# Reading a nanobody interface, swap by swap

The target is the FAD-binding FR-type domain of probable respiratory burst oxidase homolog protein I from Arabidopsis thaliana, and the binder is a 118-residue nanobody.

Target sequence: SRLYTVEICKVVIYPGNVVVLRMSKPTSFDYKSGQYVFVQCPSVSKFEWHPFSITSSPGDDYLSIHIRQRGDWTEGIKKAFSVVCHAPEAGKSGLLRADVPNQRSFPELLIDGPYGAPAQD

Starting nanobody: QVQLVESGGGLVQAGGSLRLSCAASGFTSDFYTFAWFRRAPGKEREFVAAITWSSGRTFYTDSVKGRFTISRDHAKNTVSLQMNSLRPEDTAVYYCATQDGRRSKTYWGQGTRVTVSA

This is the structural model for those sequences.
């Protein structure tokens, strides 16, 4: 009952090999600070789920996660989302970003959660 | 330690059916995904099917969709693969695997041999 397919709203890929994904928050999804989700990206792997802390605030109308490249799966994530990003402008930092996909839909993500003990409130 | 023991392999004629079973022990949470992989002679191991332990969401490789069904049984701690309409190209050693998503760690069984004769 905690499995969601989410709509990606924004992607930013930082030069330090961190992928930031912002997604629409499902209407029934309640979480508290300090909780995490398991993430699957079927175009990268139909088997693997990986946990990521929710980096947005519970009151935000979106969810975000930060994915640091550490291995094959996270490299696959970076590759999958890089193809939908715009190239950095001349003279700007090397950030890759997409608020709206250039000519392709975003890869599908599935989210399982929330999990974990909340931060002390 | 997570332990996985496959059973149910054997020799079957093309068009037949076989049911594989994977007995799992030692996992400590509902955050696991279970899968079947197979390795044909001279080939690399390939993904066949997966199921999430808690939610029951399933995934299949294209070549087995409509023919194979993965399922889990919480009471018996087993994952099964029902294989129908078998073909000679399904001949392989089938491995049960599980992934602890929290640790990004994969555990493998020893495999069970399936031979599909023409």
């Amino acid at each position: 009952s905690r499995l969601y397919t989410v709509e990606i709203c924004k992607v930013v890929i930082y030069p330090g090999n961190v992928v930031v994904l912002r997604m629409s928050k499902p209407t029934s999804f309640d979480y508290k600070s300090g909780q995490y989700v398991f993430v699957q990206c079927p175009s990268v792997s139909k088997f693997e789920w990986h946990p990521f802390s929710i980096t947005s605030s519970p009151g935000d109308d979106y969810l975000s996660i930060h994915i640091r490249q550490r291995g094959d799966w996270t490299e696959g994530i970076k590759k999958a989302f890089s193809v939908v990003c715009h190239a950095p402008e001349a003279g700007k930092s090397g950030l890759l970003r997409a608020d709206v996909p250039n000519q392709r839909s975003f890869p599908e993500l599935l989210i399982d959660g929330p999990y974990g003990a909340p931060a002390q409130d | 330690q997570v332990q996985l023991v496959e059973s149910g392999g054997g020799l079957v004629q093309a068009g037949g059916s076989l049911r594989l079973s994977c007995a799992a022990s030692g996992f400590t949470s509902d955050f696991y995904t279970f899968a079947w992989f197979r390795r044909a002679p001279g080939k690399e191991r390939e993904f066949v099917a997966a199921i999430t332990w808690s939610s029951g969401r399933t995934f299949y490789t294209d070549s087995v969709k409509g023919r194979f069904t993965i399922s889990r049984d919480h009471a018996k701690n087993t994952v099964s693969l029902q294989m129908n309409s078998l073909r000679p190209e399904d001949t392989a050693v089938y491995y049960c695997a599980t992934q602890d998503g929290r640790r990004s760690k994969t555990y493998w069984g020893q495999g069970t041999r399936v031979t599909v004769s023409a």

All structures and binding effects here are computed rather than measured. Numbering runs sequentially along each chain and follows no antibody scheme.

The starting nanobody cups the target's Phe47 with Thr33 and Ala35 from CDR1, Gln99 and Thr106 from CDR3, and its own framework residues Phe37 and Phe47. CDR2 rests against target Leu3, Gln40, Lys46 and Trp49. Each candidate is built on the best design so far, called the reference, and compared with it.

## Candidate 1

The binder gets aspartate in place of Phe31, which lies against target Phe38, and glycine in place of CDR3's Arg102, which grazes target Pro51. The pair appears detrimental to predicted binding. No reliable pose emerges, though trading an aromatic contact for a charge is a plausible cost.

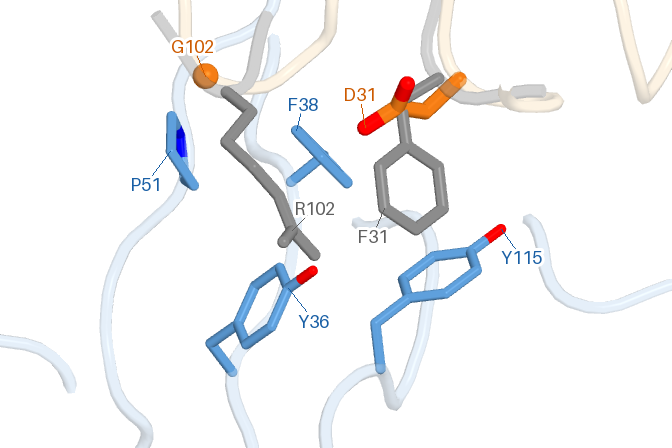
Asp31 and Gly102 overlaid on the reference pose near target Phe38 and Pro51, with old side chains gray, new ones orange and target residues blue. Only one of the repeated predictions is pictured each time, with dashes for its possible hydrogen bonds; the text follows the consensus of the predictions, so the two can differ.

## Candidate 2

Tyrosine goes in place of Thr33, which touches target Phe47, and serine in place of CDR3's Gly101, which skims the target around Trp49. Per the model, this probably lowers affinity sharply. The binder's placement becomes uncertain; a bulky ring may crowd the cup.

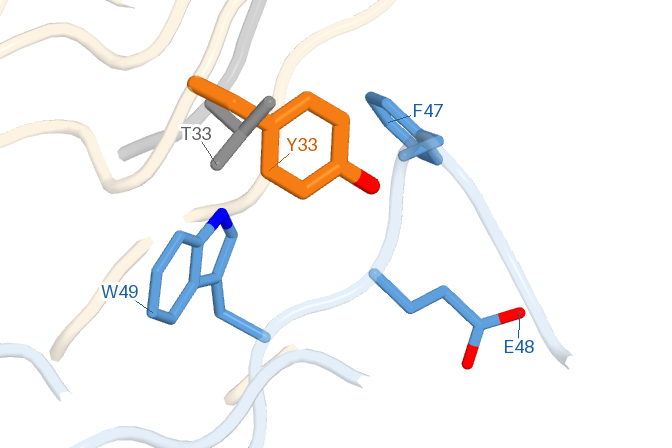
Tyr33 overlaid on the reference pose near target Phe47 and Trp49.

## Candidate 3

Put aspartate in place of Phe31, beside target Phe38, and glutamate in place of Gln99, which hydrogen-bonds to the target's Trp49 backbone. What you get is a predicted decline in binding, with no dependable pose. Gln99 also touches target Glu48, so an acid here may be repelled.

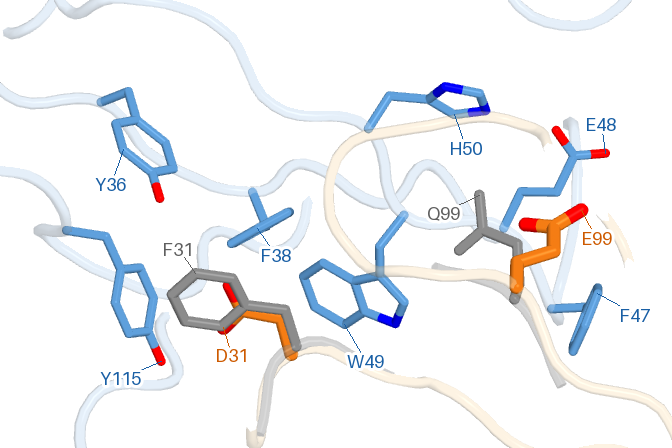
Glu99 and Asp31 overlaid on the reference pose near target Phe38, Glu48 and Trp49.

## Candidate 4

This candidate has tyrosine in place of Ala35, against target Phe47, and glutamine in place of Gly101, loosely beside target Trp49. The computed verdict is a badly impaired binder. No trustworthy pose shows why, but tyrosine may overfill the space alanine occupies.

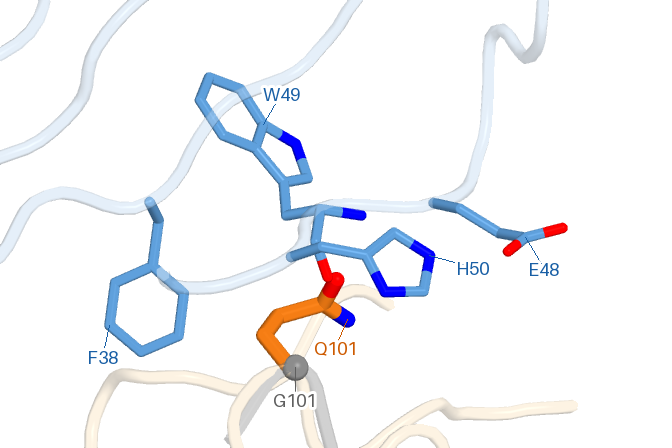
Gln101 overlaid on the reference pose near target Phe38 and Trp49.

## Candidate 5

Methionine goes in place of Phe31 and isoleucine in place of Ala35, which contact target Phe38 and Phe47 respectively. Predicted binding deteriorates greatly, and the pose is unresolved. Both replacements are hydrophobic, which suggests that greasiness is not enough without a matching shape.

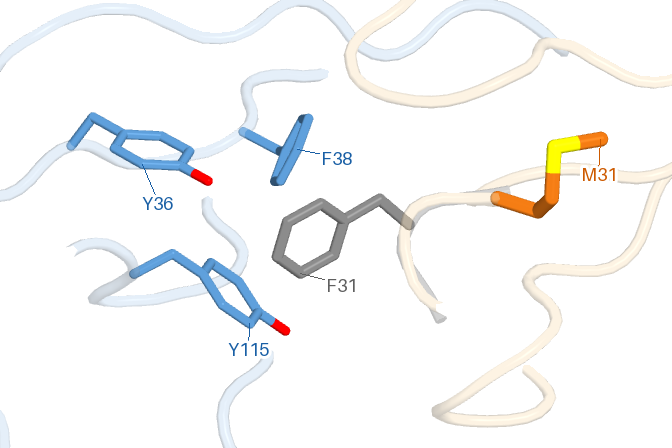
Met31 overlaid on the reference pose near target Tyr36, Phe38 and Tyr115.

## Candidate 6

Serine goes in place of Thr33, against target Phe47, and glycine in place of Arg102, which brushes target Pro51. The pair appears beneficial to predicted binding, and both swaps enter the reference.

Ser33 keeps the contact with target Phe47 and adds a hydrogen bond to its backbone. Shedding threonine's methyl group may let the hydroxyl approach more easily. Gly102 only grazes target Phe38, but it could help by loosening the loop, so the credit cannot be divided.

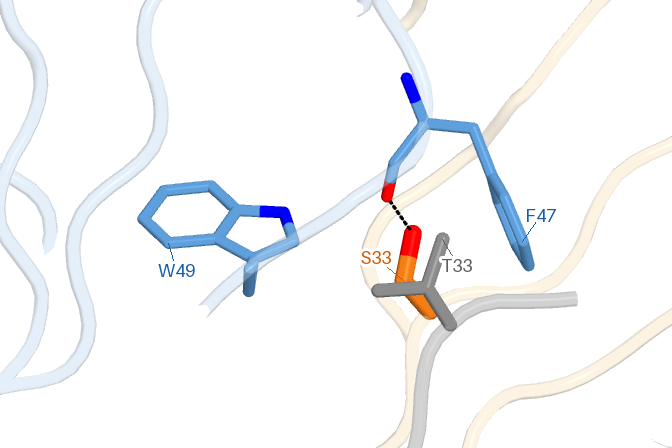
Serine in place of Thr33, beside target Phe47 and Trp49.

## Candidate 7

The swaps are glutamine in place of CDR2's Thr52, which rests on target Trp49, and leucine in place of Thr106, now only just reaching target Phe47. Per the model, they probably lower affinity.

Gln52 hydrogen-bonds to target Gln40, and Leu106 and Ala97 settle against target Phe47. However, binder Ser33 and Gln99 stop pressing on that residue, and Phe59 leaves target Gln40. The losses may outweigh the gains.

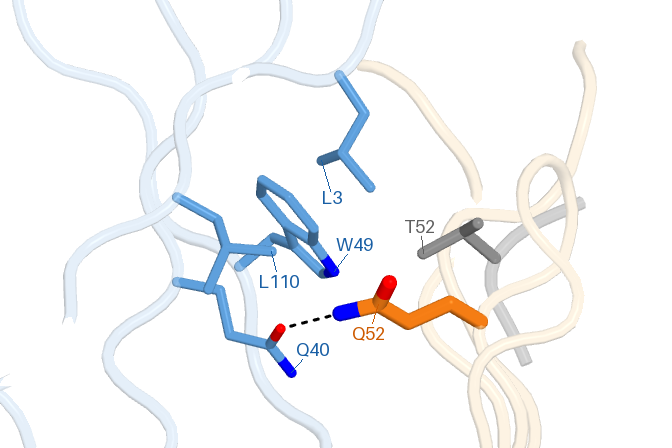
Glutamine in place of Thr52, near target Gln40 and Trp49.

## Candidate 8

Put valine in place of both Phe31 and Ala35, neighbors of target Phe38 and Phe47 respectively, and you get a steep predicted decline. The model finds no convincing pose. Even valine may be too large at position 35, although the lost ring at 31 could also matter.

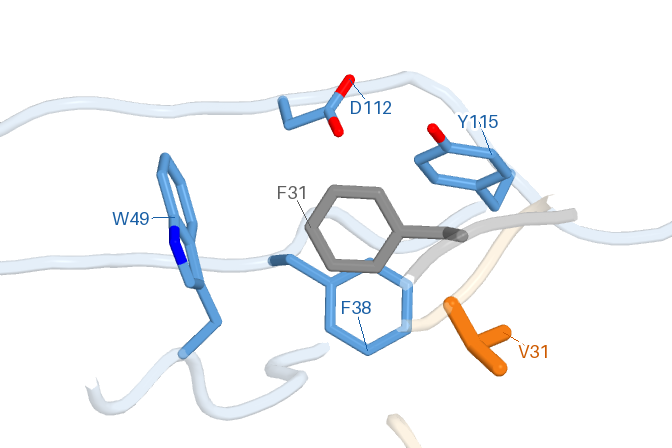
Val31 overlaid on the reference pose near target Phe38 and Trp49.

## Candidate 9

Glutamine goes in place of Thr52, on target Trp49, and arginine in place of Gly101, which now has no stable contact. The computed verdict is a greatly improved binder, and both swaps carry forward.

The pose shifts. Arg101 lies against target Ser1 and forms a salt bridge with Asp112, on a target strand. The binder's Tyr32 now hydrogen-bonds to the same aspartate and nestles against target Leu3 and Trp49, while Ser33 gives up its hydrogen bond. Gln52 touches the target only lightly. Pairing the acid with a positive charge and a hydroxyl looks like the main gain, though neither swap is tested alone.

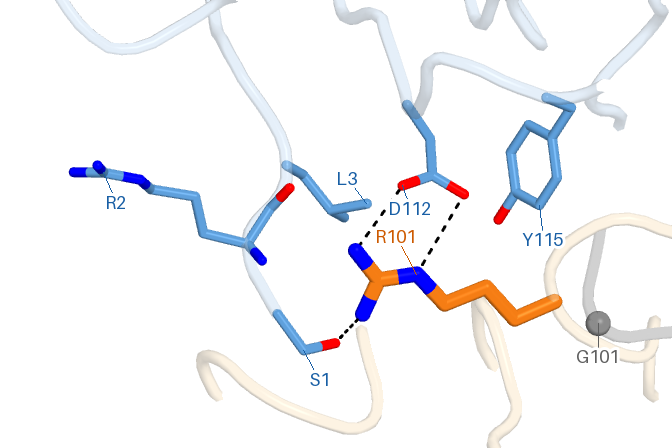
Arginine in place of Gly101 near target Ser1 and Asp112, with the old binder overlaid on the new pose.

## Candidate 10

Asparagine goes in place of Gln99, which bonds to the target's Trp49 backbone, and glycine in place of Arg101, the partner of target Asp112. Predicted binding deteriorates severely, with no reliable pose. Glycine cannot form a salt bridge, and the shorter amide may fall short of the backbone.

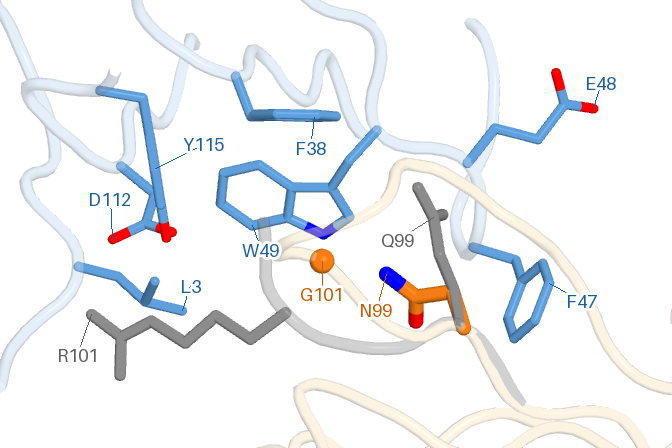
Asn99 and Gly101 overlaid on the reference pose near target Trp49 and Asp112.

## Candidate 11

Glutamate goes in place of CDR2's Phe59, which covers target Pro42 and Lys46, and histidine in place of Arg101, paired with target Asp112. The combination appears strongly detrimental to predicted binding.

In a shifted pose, Glu59 retains only target Lys46, and His101 sits on target Phe38. Histidine is shorter than arginine and mostly neutral, which probably explains the missing salt bridge. The bridge between binder Arg57 and target Glu108 also disappears.

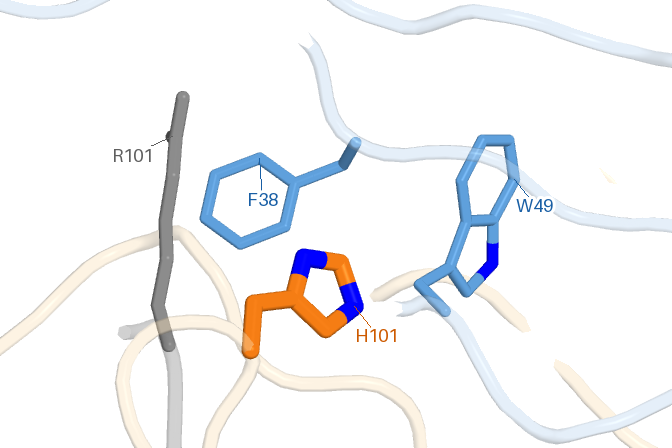
His101 near target Phe38 and Trp49, with the old binder overlaid on the new pose.

## Candidate 12

The binder gets lysine in place of Arg101, which contacts target Ser1 and Asp112, and arginine in place of Gly102, which skims target Phe38, Asp112 and Tyr115. Per the model, affinity probably falls a long way.

Lys101 keeps the salt bridge without arginine's close packing, Arg102 finds no lasting partner, and Tyr32 loses target Leu3. Charge alone may be insufficient at 101, or the loop may need glycine at 102.

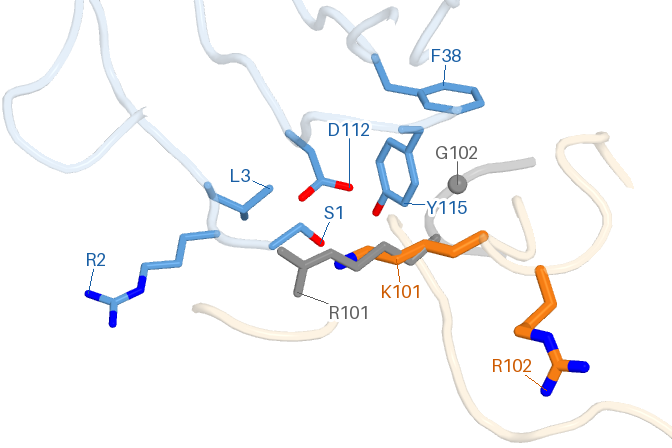
Lys101 and Arg102 near target Ser1, Phe38 and Asp112.

## Candidate 13

Introduce tryptophan in place of Tyr32, which hydrogen-bonds to target Asp112, and tyrosine in place of Gln99, bonded to target Trp49. What you get is a large predicted decline.

Tyr99 preserves the backbone bond, but the pose shifts, Trp32 makes no stable contact, and Arg101 no longer lies against target Asp112. Tryptophan is larger than tyrosine and lacks its hydroxyl, so it probably fits this site poorly.

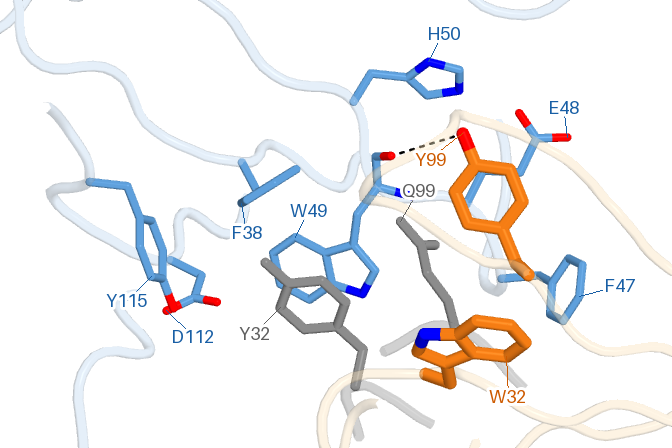
Tyr99 and Trp32 with target Phe47, Trp49 and Asp112.

## Candidate 14

Leucine goes in place of CDR2's Arg57, which forms a salt bridge with target Glu108, and lysine in place of CDR3's Ser104, which brushes target Phe38 and Pro51. The computed verdict is a much weaker binder.

Leu57 merely grazes target Leu3 and Leu110, and Lys104 holds on to nothing. Binder Tyr32 and Arg101 also lose some packing. Removing the charge that faces Glu108 is a likely contributor.

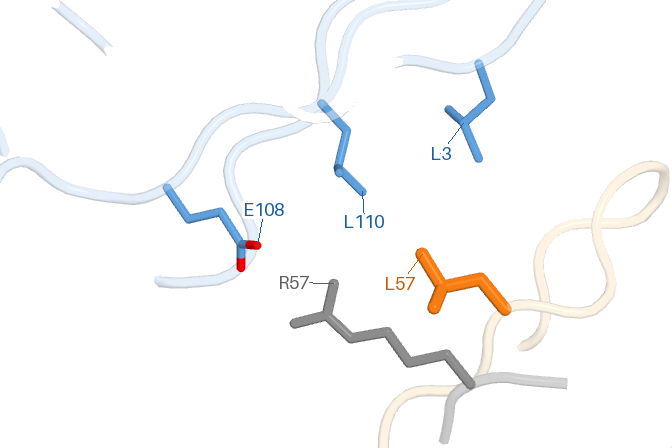
Leucine in place of Arg57, near target Leu3, Glu108 and Leu110.

## Candidate 15

Proline goes in place of CDR2's Ala50, lightly touching target Lys46, and alanine in place of Thr106, against target Phe47. Predicted binding deteriorates sharply, leaving the pose uncertain. Proline may distort the backbone, while alanine may leave a gap in the cup.

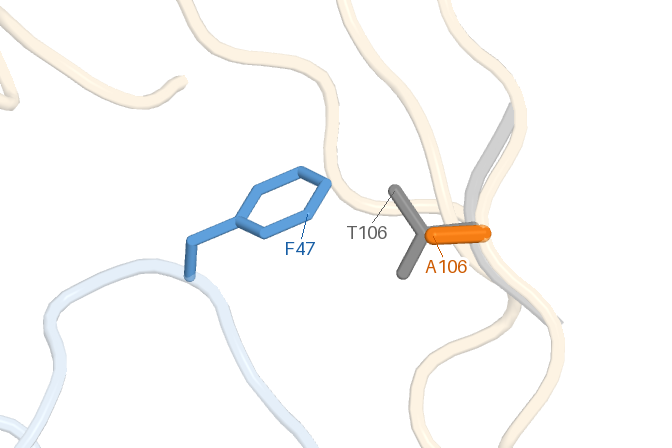
Ala106 overlaid on the reference pose beside target Phe47.

## Candidate 16

The swaps are aspartate in place of Phe31, now without a stable contact, and lysine in place of CDR3's Arg103, which grazes target Phe38. They appear highly detrimental to predicted binding.

Neither new residue engages the target, yet the pose shifts and binder Tyr32 loses its packing against target Leu3, Phe38 and Trp49. The swapped residues' own contacts do not explain this.

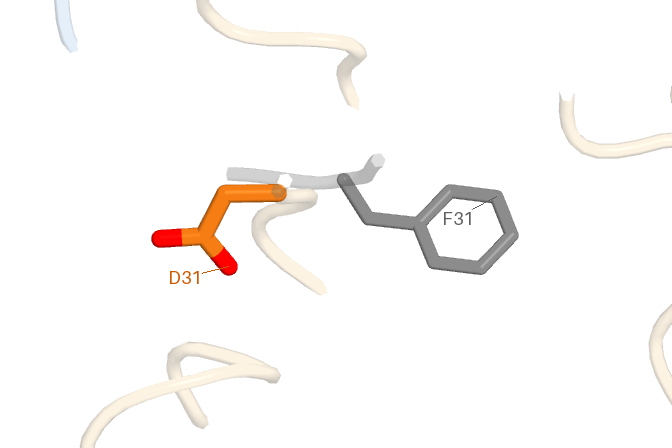
Aspartate in place of Phe31, with the old binder overlaid on the new pose.

## Candidate 17

Lysine goes in place of CDR1's Asp30, which has no consistent target partner, and tyrosine in place of Gln99, bonded to target Trp49. Per the model, this probably lowers affinity greatly. Without a dependable pose the cause is unclear, though extra bulk at 99 is one suspect.

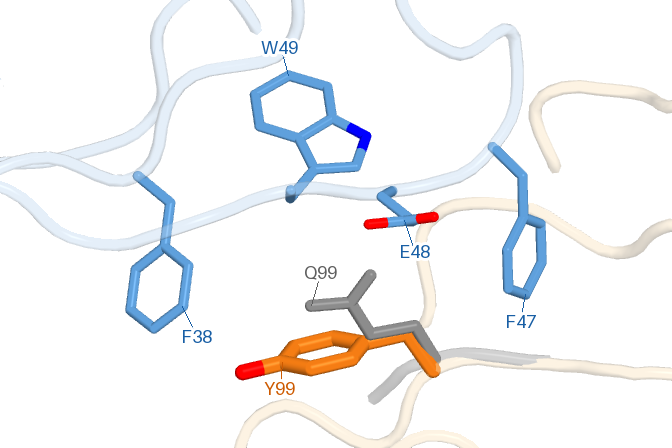
Tyr99 overlaid on the reference pose near target Phe47, Glu48 and Trp49.

## Candidate 18

Put glutamate in place of Gln52, which skims target Leu3, Gln40 and Leu110, and phenylalanine in place of Gly102, loosely beside target Phe38 and Tyr115. The result is a steep decline in predicted binding.

Glu52 hydrogen-bonds to target Trp49, and Phe102 presses against target Phe38 and Tyr115. But the pose shifts, and binder Tyr32 loses target Leu3, Trp49 and its bond to Asp112. The new contacts seem to displace more valuable ones.

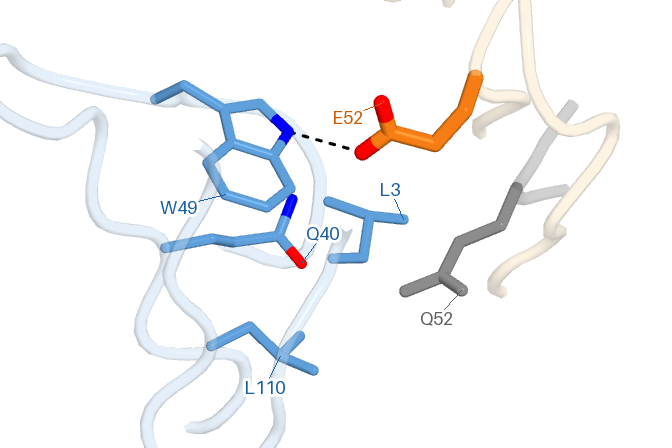
Glutamate in place of Gln52, near target Gln40 and Trp49.

## The best design

Candidate 9 is the best overall, with far better predicted binding than the start. It carries Ser33, Gln52, Arg101 and Gly102.

Final sequence: QVQLVESGGGLVQAGGSLRLSCAASGFTSDFYSFAWFRRAPGKEREFVAAIQWSSGRTFYTDSVKGRFTISRDHAKNTVSLQMNSLRPEDTAVYYCATQDRGRSKTYWGQGTRVTVSA

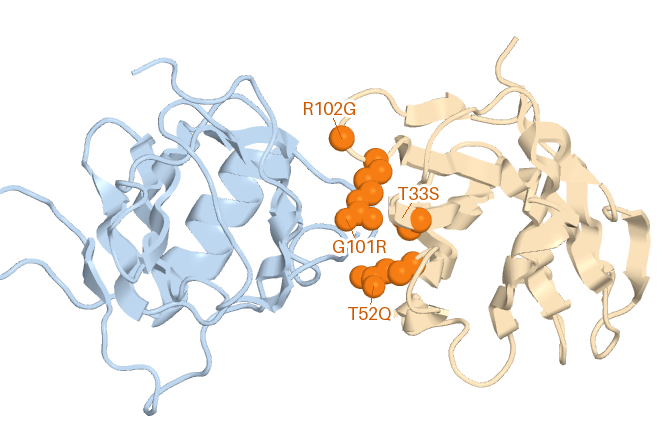
The final complex, with the target pale blue, the binder pale orange and the changed side chains as orange spheres.

## What this target wants

The predictions favor a binder that engages target Asp112 with both arginine at 101 and tyrosine at 32, whose ring also meets target Leu3, Phe38 and Trp49. They favor a positive charge at 57 facing target Glu108, glutamine at 99 for the target's Trp49 backbone, and an aromatic at 59 over target Pro42 and Lys46. Target Phe47 sits in a cup of binder Ala35, Phe37, Ala97 and Thr106, and the preferred design keeps small residues at 33 and 102.

The predictions disfavor added bulk at 33 or 35, replacing Phe31, proline at 50, and even similar-looking substitutes for Tyr32, Gln99 or Arg101. Because the swaps come in pairs, each single-position rule is an inference. More broadly, the predictions disfavor new contacts that come at the expense of the binder's Tyr32 and Arg101.